Scientist: The target is a Cupin 2 conserved barrel domain-containing protein from an unclassified Chloroflexota.
Target sequence: MPGLMKKNLDAPDETMSYPDGSRAQMLALGESFVARSTLLPGWSWDTQVRRYGGGPSCPMTHREYVVSGRIRYVFDDGSEAEAQPGDHLLIPPGHRGAVIGGEPCVLLDW
Starting nanobody, numbered sequentially along the chain: QVQLQESGGGLVQAGGSLRLSCVASGRGVRPVQVVWFRQAPGKERKFVAAIIFLRTDYAESVKGRFTISRDNAKNTVHLQMNSLKPEDTAVYYCHSRPNLDTGAYWGKGTQVTVSS

Predicted complex (target, then binder):
């Protein structure tokens, strides 16, 4: 076999869950990494992370693609940006996300 | 519930090394996300390093000197700290967000003191 590796995010290697039922499903293929986050309406950093002691903002860099739904980011400097399906983002540390509208926001991360 | 316990802190001379451990125990004992923070006296808690699954990230002040890693067999995350400087002196905390039915957890911290 020429070394083909195949996995599906519906059968993830790991799942990380939020109190509201939102989740991130993650998998690796060799050195490659991908995650799919499904963030329910009402999800925000403040309600699902900060309230539970996770700090005032996310300290990590994210490379994201918005598959569906909409999300707003507020940055530590007070600036804001909204993202919609098809947007590809490089998000610096110091951000707080909040799902907008009544539909889940689905994101890919790598 | 998940409980976090830091260990490995102590007193070390500048240029020395320490290896911190964050051990997770309890129901659902696989810390997918672990973040190290540190807090110097009178300062705010600051990000040091994180590991989520296979992804790692570091504060600029520690890049090249600190390495975060995970030992799945022991449900342990390590922070290898090399080339330590006096400004690395702080209480180091590990933090993890557990599964759906529990909140985020903080360890009690481990003191690292770097003398000149």
Every structure and every binding effect discussed here is computed, not measured. The first variant is R55K + T102F, one edit in CDR2 and one in CDR3. What happens?

Colleague: In the starting design, Arg55 makes a salt bridge with the target's Asp109, while Thr102 has no steady contact. The variant is predicted to improve binding and becomes the parent. Lys55 keeps the salt bridge and adds hydrogen bonds to target His62 and the backbone of Thr61, plus contact with Phe33 and Met60. Phe102 now rests against target Ser17, Tyr18, Pro19 and Tyr52. A large aromatic ring probably suits that patch better than a small threonine, but the edits came together, so neither earns the credit alone.

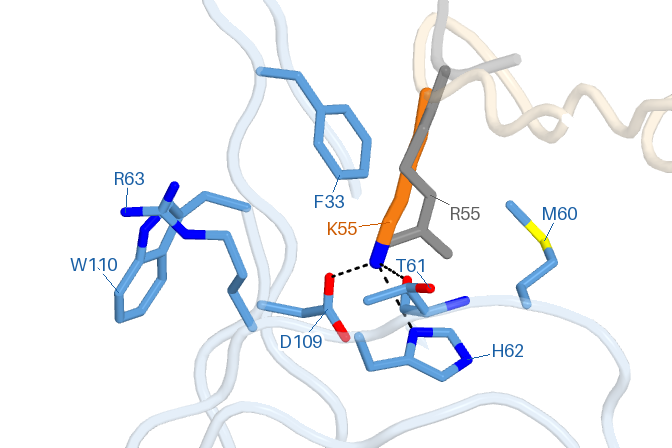
R55K, with the old side chain in gray, the new one in orange, and target residues including Phe33, Met60, His62 and Asp109 in blue. Here and below, any dashes link polar atoms that lie close in one sampled model; some don't hold up in repeat predictions, and the text doesn't count them.

Scientist: From that parent, take R30H + K55N, in CDR1 and CDR2.

Colleague: Arg30 pairs with the target's Glu14 in a salt bridge, and Lys55 has the contacts just described. This variant is predicted to impair binding by a large margin, so the parent stays. His30 keeps only a hydrogen bond to Glu14, and Asn55 keeps only its contact with Phe33. The likely reason is lost charge: asparagine is neutral and histidine at most partly charged, where the target offers two acids. How much each edit costs can't be separated.

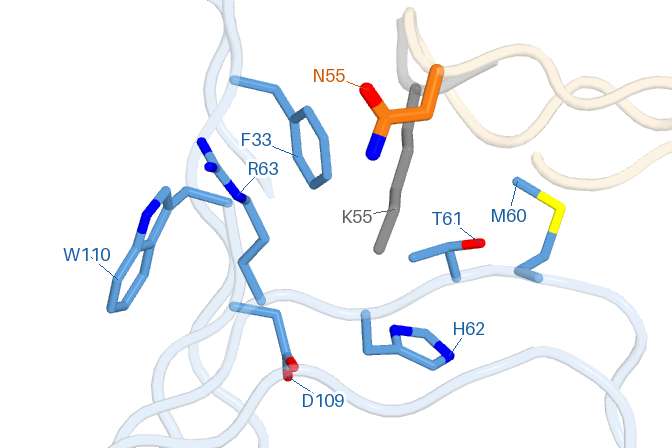
K55N, with target residues including Phe33, Met60, His62 and Asp109.

Scientist: What about F53P + T56S, both in CDR2?

Colleague: Phe53 is surrounded by target residues Asp13, Glu14, Met26, Leu27, Ala28 and Phe33, mostly on strands. Thr56 has no steady contact. Binding is again predicted to be much impaired, and the parent is kept. Pro53 only grazes Glu14, Met26 and Phe33, Ser56 still has no steady partner, and Lys55 loses its links to His62 and Asp109. Proline is probably too small to fill the space the phenylalanine ring occupies.

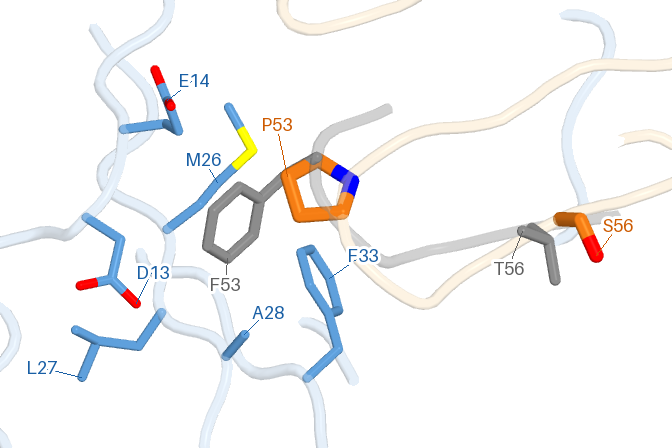
F53P and T56S, with target residues Asp13, Glu14, Met26, Leu27, Ala28 and Phe33.

Scientist: Next is D57T + R97F, in CDR2 and CDR3.

Colleague: Asp57 hydrogen-bonds to target Thr61, both side chain and backbone, and touches Met60. Arg97 lies against Met16 and hydrogen-bonds to the backbone of Ser17. The prediction shows no clear change, so the parent stays. Thr57 shifts its hydrogen bond to the backbone of Pro59 and touches Pro59 and Met60, while Phe97 turns to Pro19 and Tyr52. New contacts may simply offset the lost ones.

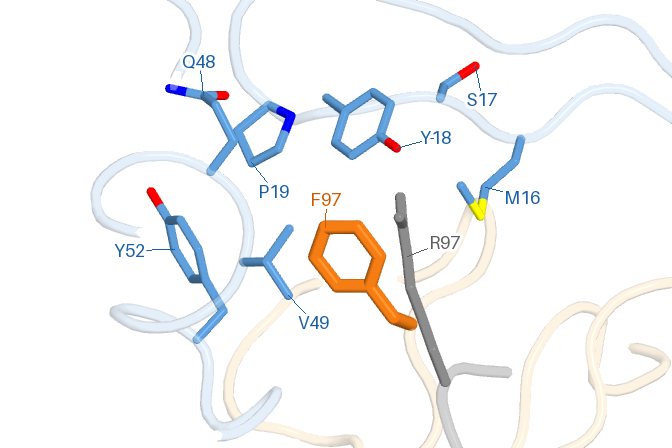
R97F, with target residues including Met16, Ser17, Pro19 and Tyr52.

Scientist: Then a single edit in CDR3, G103R.

Colleague: Gly103 makes only marginal contact with Tyr52, which sits in a short helix of the target. The variant is predicted to improve binding, and it replaces the parent. Arg103 now lies against Tyr52. Glycine has no side chain to offer, so the gain plausibly comes from the long arginine covering part of that aromatic ring.

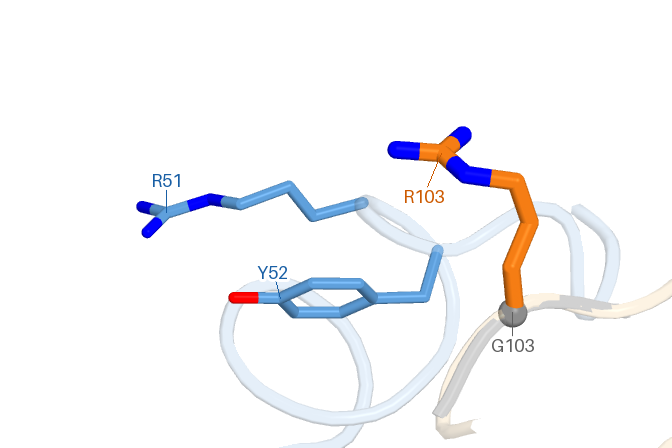
G103R, with target residues Arg51 and Tyr52.

Scientist: With Arg103 in place, what does its neighbor do in A104S?

Colleague: Ala104, also in CDR3, shares a backbone-to-backbone hydrogen bond with target Tyr52, and its side chain touches Gly53. Predicted binding is essentially unchanged, and the parent stays. Ser104 keeps both contacts, though Lys55 loses Met60 and Asp57 loses its bond to the Thr61 side chain. Serine is nearly as small as alanine, which probably explains why it is tolerated.

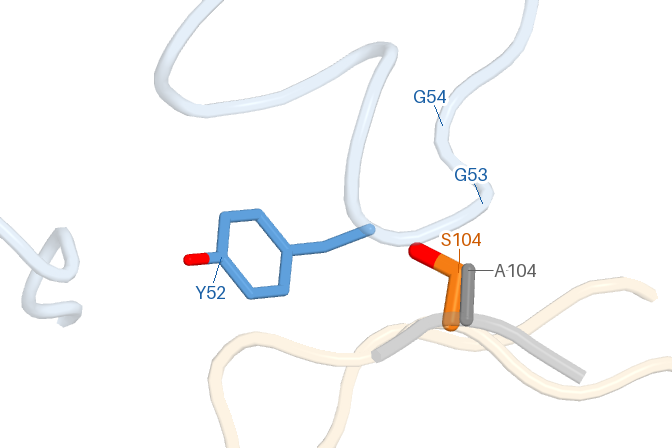
A104S, with target residues Tyr52, Gly53 and Gly54.

Scientist: And T56D in CDR2, which adds a negative charge?

Colleague: Thr56 has only a marginal contact with target Met60. The variant is predicted to bind about as well as the parent, which is retained. Asp56 is just as marginal, and elsewhere Arg97 gains contact with Tyr18. With so little target nearby, the new charge probably has little to act on.

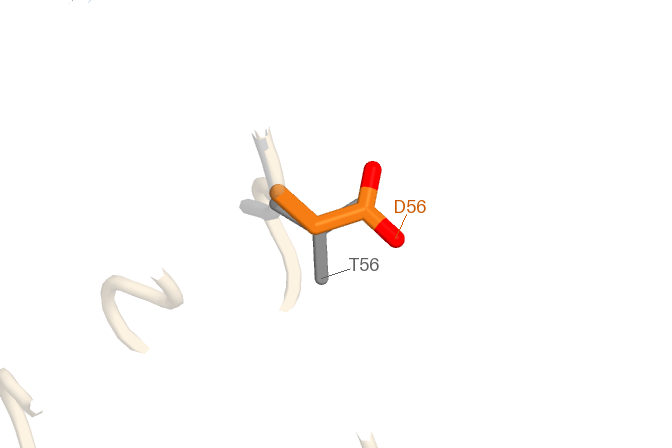
T56D, where no target residue is close enough to be drawn.

Scientist: Back to position 104, this time with A104G.

Colleague: The parent's Ala104 has the same two contacts as before: the backbone bond to Tyr52 and the touch on Gly53. Here the edit is predicted to impair binding, so it is not carried forward. Gly104 keeps the backbone bond but loses Gly53. Nearby, His95 loses Gly54 and Phe102 loses Ser17. The missing methyl group is the likely cause, which fits with serine being tolerated here.

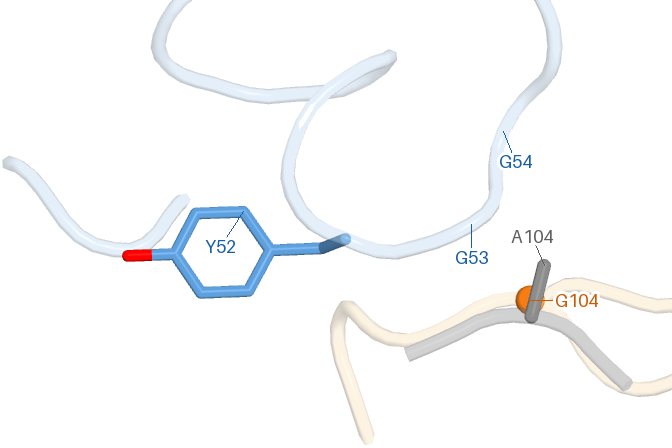
A104G, with target residues Tyr52, Gly53 and Gly54.

Scientist: Now F53M + F102I, which replaces an aromatic ring in CDR2 and another in CDR3.

Colleague: Phe53 still touches its six target residues, from Asp13 to Phe33, and Phe102 covers Ser17, Tyr18, Pro19 and Tyr52. No clear change in binding is predicted, and the parent stays. Met53 reaches all six of the same residues, and Ile102 loses only Ser17. Both replacements are sizeable and nonpolar, which seems to be enough to hold the level.

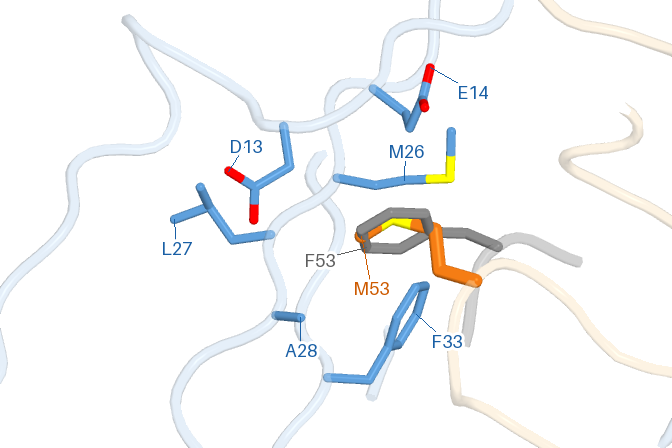
F53M, with target residues Asp13, Glu14, Met26, Leu27, Ala28 and Phe33.

Scientist: And with isoleucine at both positions, F53I + F102I?

Colleague: The old contacts are the same as in the last variant. Binding is predicted to stay about level, and the parent is unchanged. Ile53 keeps Glu14, Met26 and Phe33 but gives up Asp13, Leu27 and Ala28; Ile102 behaves as before. Nonpolar character at 53 may matter more than touching every neighbor, although small gains elsewhere, such as Ile52 reaching Phe33, could also help.

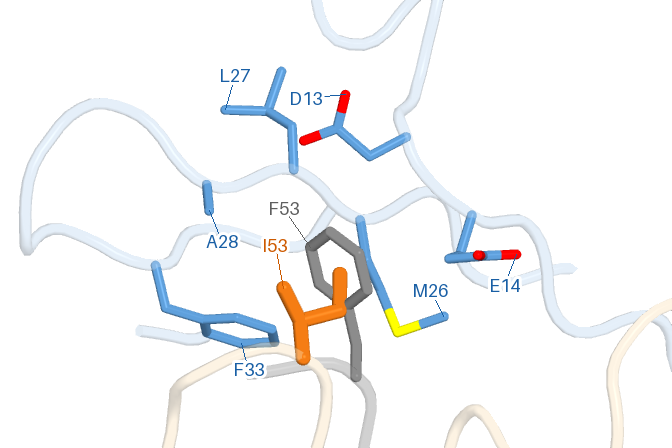
F53I, with target residues Asp13, Glu14, Met26, Leu27, Ala28 and Phe33.

Scientist: What if the arginine in CDR3 becomes leucine, R97L?

Colleague: Arg97 lies along target Met16, on a strand. The edit is predicted to impair binding, and the parent stays. Leu97 has only a glancing contact with Met16. Val32 also loses Glu14 and Met16, and His95 loses its hydrogen bond to the backbone of Gly53. Leucine is shorter and uncharged, so it probably can't replace arginine's reach.

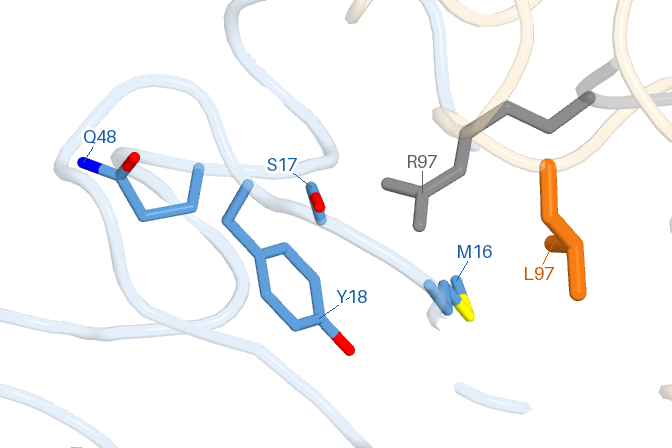
R97L, with target residues Met16, Ser17, Tyr18 and Gln48.

Scientist: Consider I52M in CDR2.

Colleague: Ile52 touches target Met60, in a loop. The variant is predicted to leave binding about where it was, so the parent remains. Met52 keeps Met60 and adds Met16 and Met26. That extra contact brings no visible gain, and the contacts don't say why; the swap of one nonpolar side chain for another is at least tolerated.

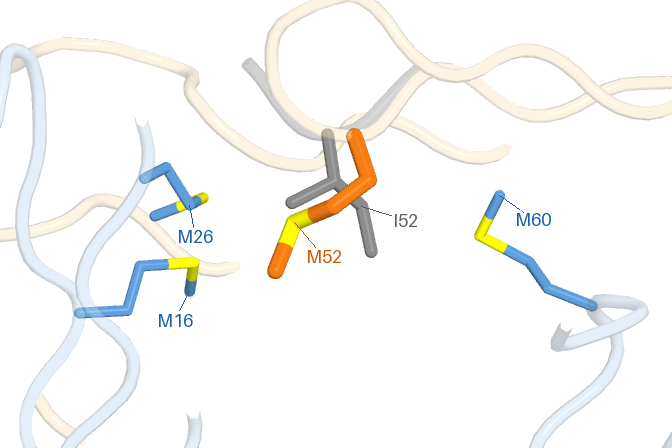
I52M, with target residues Met16, Met26 and Met60.

Scientist: R97F came up earlier alongside D57T. What does it do alone, on the current parent?

Colleague: Arg97 again starts against Met16. Alone, R97F is predicted to impair binding, and it is dropped. Phe97 leaves Met16 for Val49, Tyr52 and Gly54, while Phe102 loses Tyr52. The two phenylalanines may be competing for the same tyrosine. The earlier pair held level, but it had a different partner edit and a parent without Arg103, so the two results can't be compared directly.

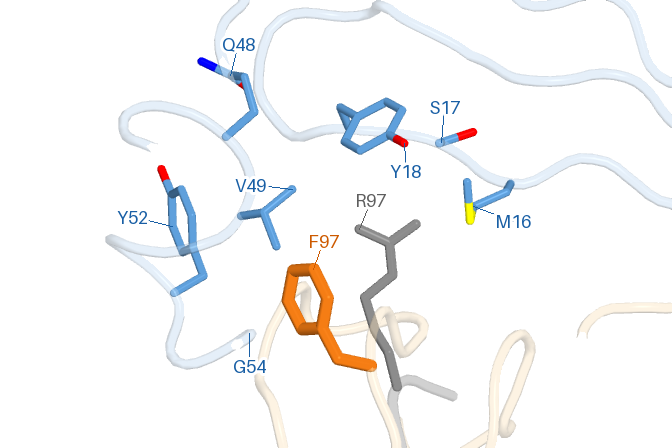
R97F as a single edit, with target residues including Met16, Val49, Tyr52 and Gly54.

Scientist: Next, I52L + R103L, in CDR2 and CDR3.

Colleague: Ile52 touches Met60, and Arg103 lies against Tyr52. The prediction is again a near tie, and the parent stays. Leu52 keeps Met60 and adds Met26, Leu103 still touches Tyr52, and Asp57 loses Met60. Leucine is nonpolar and can also rest against a tyrosine ring, so the charge at 103 may not be essential, though a benefit from I52L could be hiding a cost.

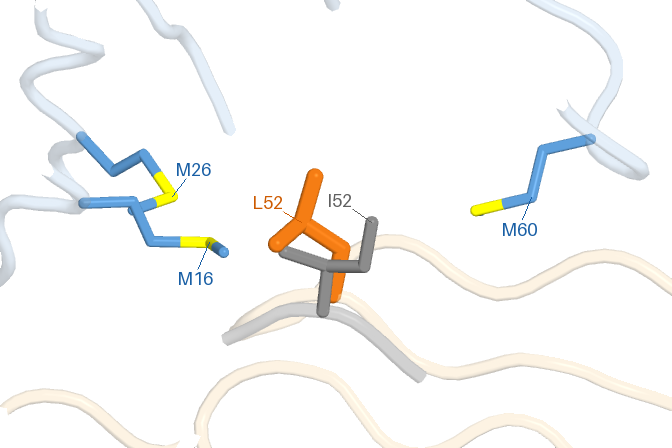
I52L, with target residues Met16, Met26 and Met60.

Scientist: And A50M, also in CDR2?

Colleague: Ala50 touches target Met60. The edit is predicted to impair binding, and the parent is kept. Met50 still touches Met60 and no other contact changes, so the contacts don't explain the loss. One possibility is that the longer side chain is simply too bulky for this spot.

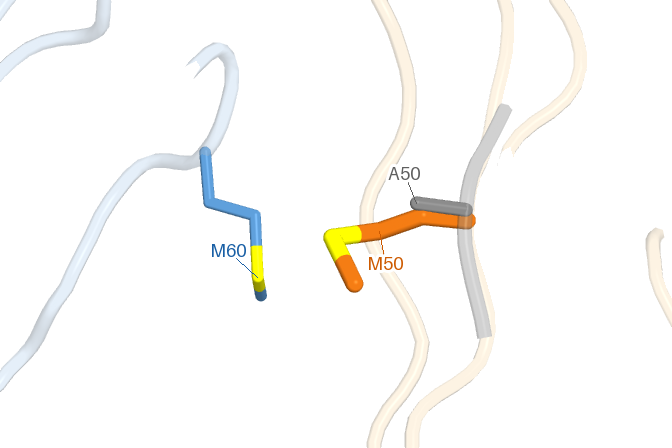
A50M, with target residue Met60.

Scientist: What about R30L + K55R, which returns position 55 to arginine?

Colleague: Arg30 has its salt bridge with Glu14. Lys55 has its own with Asp109, a hydrogen bond to His62, and contact with Phe33 and Met60. Together the edits are predicted to impair binding, and the parent stays. Leu30 has no steady contact, whereas Arg55 keeps Asp109 and His62 and adds a bond to the backbone of Thr61. Losing the charge opposite Glu14 is the likelier cause, but no variant tests it alone.

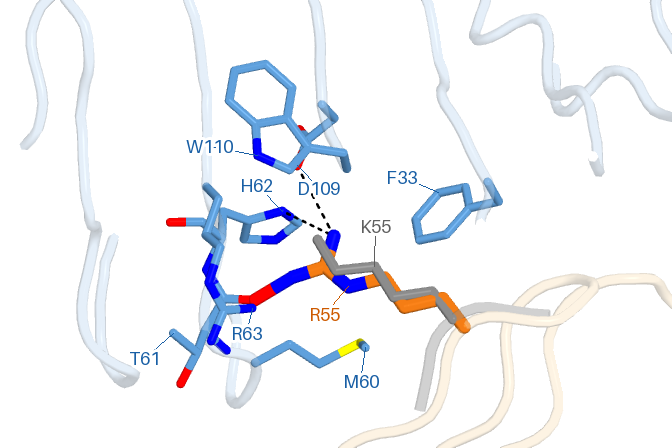
K55R, with target residues including Phe33, Met60, His62 and Asp109.

Scientist: Then V35T + F102W, in CDR1 and CDR3.

Colleague: Val35 has a faint contact with target Pro59, and Phe102 covers Ser17, Tyr18, Pro19 and Tyr52. Binding is predicted to be much the same, so the parent stays. Thr35 loses its faint contact, and Trp102 keeps all but Ser17. Another large aromatic side chain appears to serve at 102.

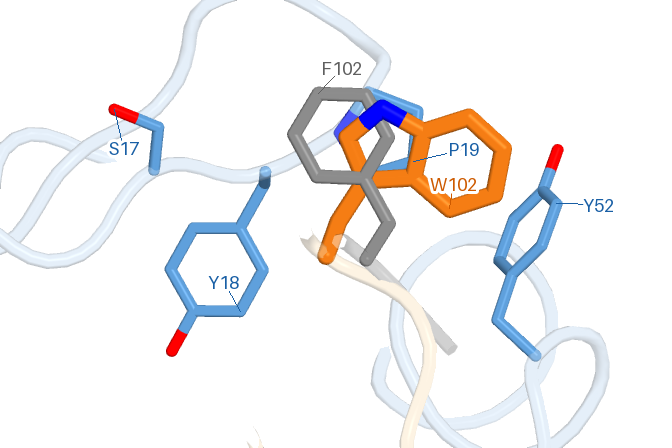
F102W, with target residues Ser17, Tyr18, Pro19 and Tyr52.

Scientist: Now P31M + L54V, in CDR1 and CDR2.

Colleague: Pro31 has no steady contact, while Leu54 touches target Ala28 and Phe33. The pair is predicted to improve binding and becomes the parent. Met31 still has no steady contact, and Val54 keeps both of its neighbors. Lys55 gains a hydrogen bond to the backbone of Trp110 but loses His62 and Met60. These contacts don't clearly account for the gain, nor show which edit brings it.

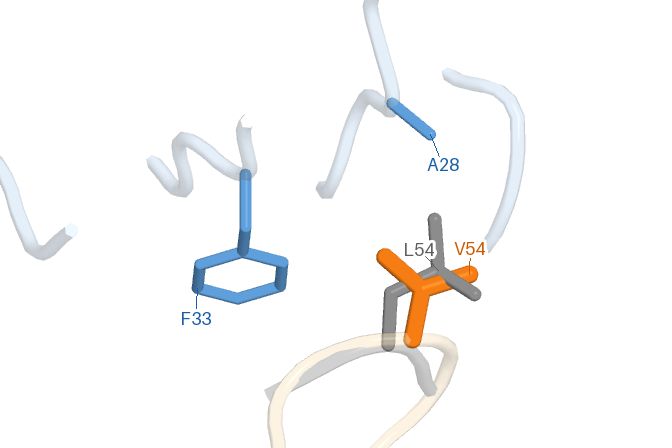
L54V, with target residues Ala28 and Phe33.

Scientist: On that parent, try F53W + A104I.

Colleague: Phe53 has its six target neighbors, and Ala104 has its backbone bond to Tyr52 and its contact with Gly53. The variant is predicted to impair binding, so the parent stands. Trp53 keeps Asp13, Glu14 and Met26 but loses Leu27, Ala28 and Phe33. Ile104 keeps both old contacts, while His95 loses Gly53 and Gly54. Tryptophan may be too large to settle where phenylalanine does, but the isoleucine could share the blame.

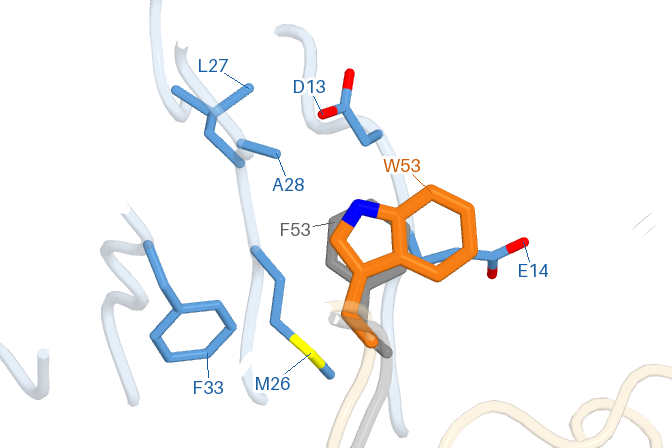
F53W, with target residues Asp13, Glu14, Met26, Leu27, Ala28 and Phe33.

Scientist: Which design finishes as the best?

Colleague: The P31M + L54V variant, which also carries R55K, T102F and G103R. It is predicted to bind far better than the starting design, and its modelled interface is a confident one.
Final sequence: QVQLQESGGGLVQAGGSLRLSCVASGRGVRMVQVVWFRQAPGKERKFVAAIIFVKTDYAESVKGRFTISRDNAKNTVHLQMNSLKPEDTAVYYCHSRPNLDFRAYWGKGTQVTVSS

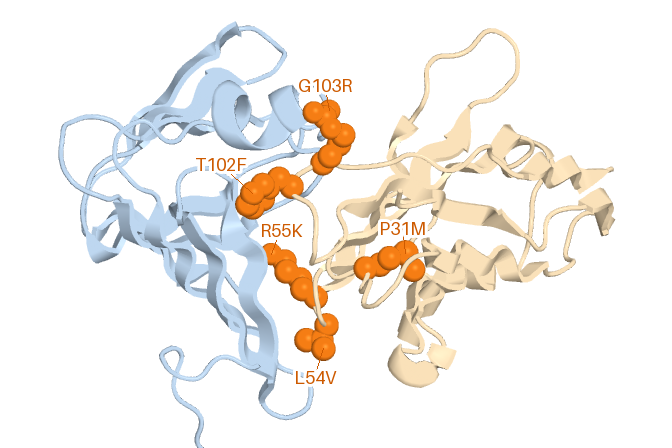
The whole final complex, with the target in pale blue, the binder in pale orange, and the side chains that differ from the start as orange spheres.

Scientist: So what does this target want from a binder?

Colleague: The predictions favor positive charge at two places: Arg30 opposite the target's Glu14, and Lys55 opposite Asp109. Both variants that remove Arg30 are predicted to do worse, though each also changes 55, so the separate costs, and the choice between lysine and arginine at 55, remain open.

Between those charges, position 53 wants a nonpolar side chain that fills the space among Met26, Ala28 and Phe33. Phenylalanine, methionine and isoleucine all hold up there, while the variants with proline and tryptophan fall, each with a partner edit. Position 54 accepts leucine or valine. Position 52 takes isoleucine or methionine, and leucine at least when paired with R103L. Alanine is favored over methionine at 50.

In CDR3, position 102 suits a large nonpolar residue against Tyr18, Pro19 and Tyr52: phenylalanine, tryptophan or isoleucine, all seen only in pairs. At 103, arginine is favored over glycine for covering Tyr52, and leucine may do. Position 104 should stay small but not bare: alanine or serine, not glycine, with isoleucine in doubt. Arginine is the safer choice at 97, since leucine and phenylalanine each do worse as single edits.

The things to avoid, then, are neutralizing the charges that face Glu14 and Asp109, underfilling position 53, and adding bulk at 50. Position 56 has little target nearby, so aspartate there changes little.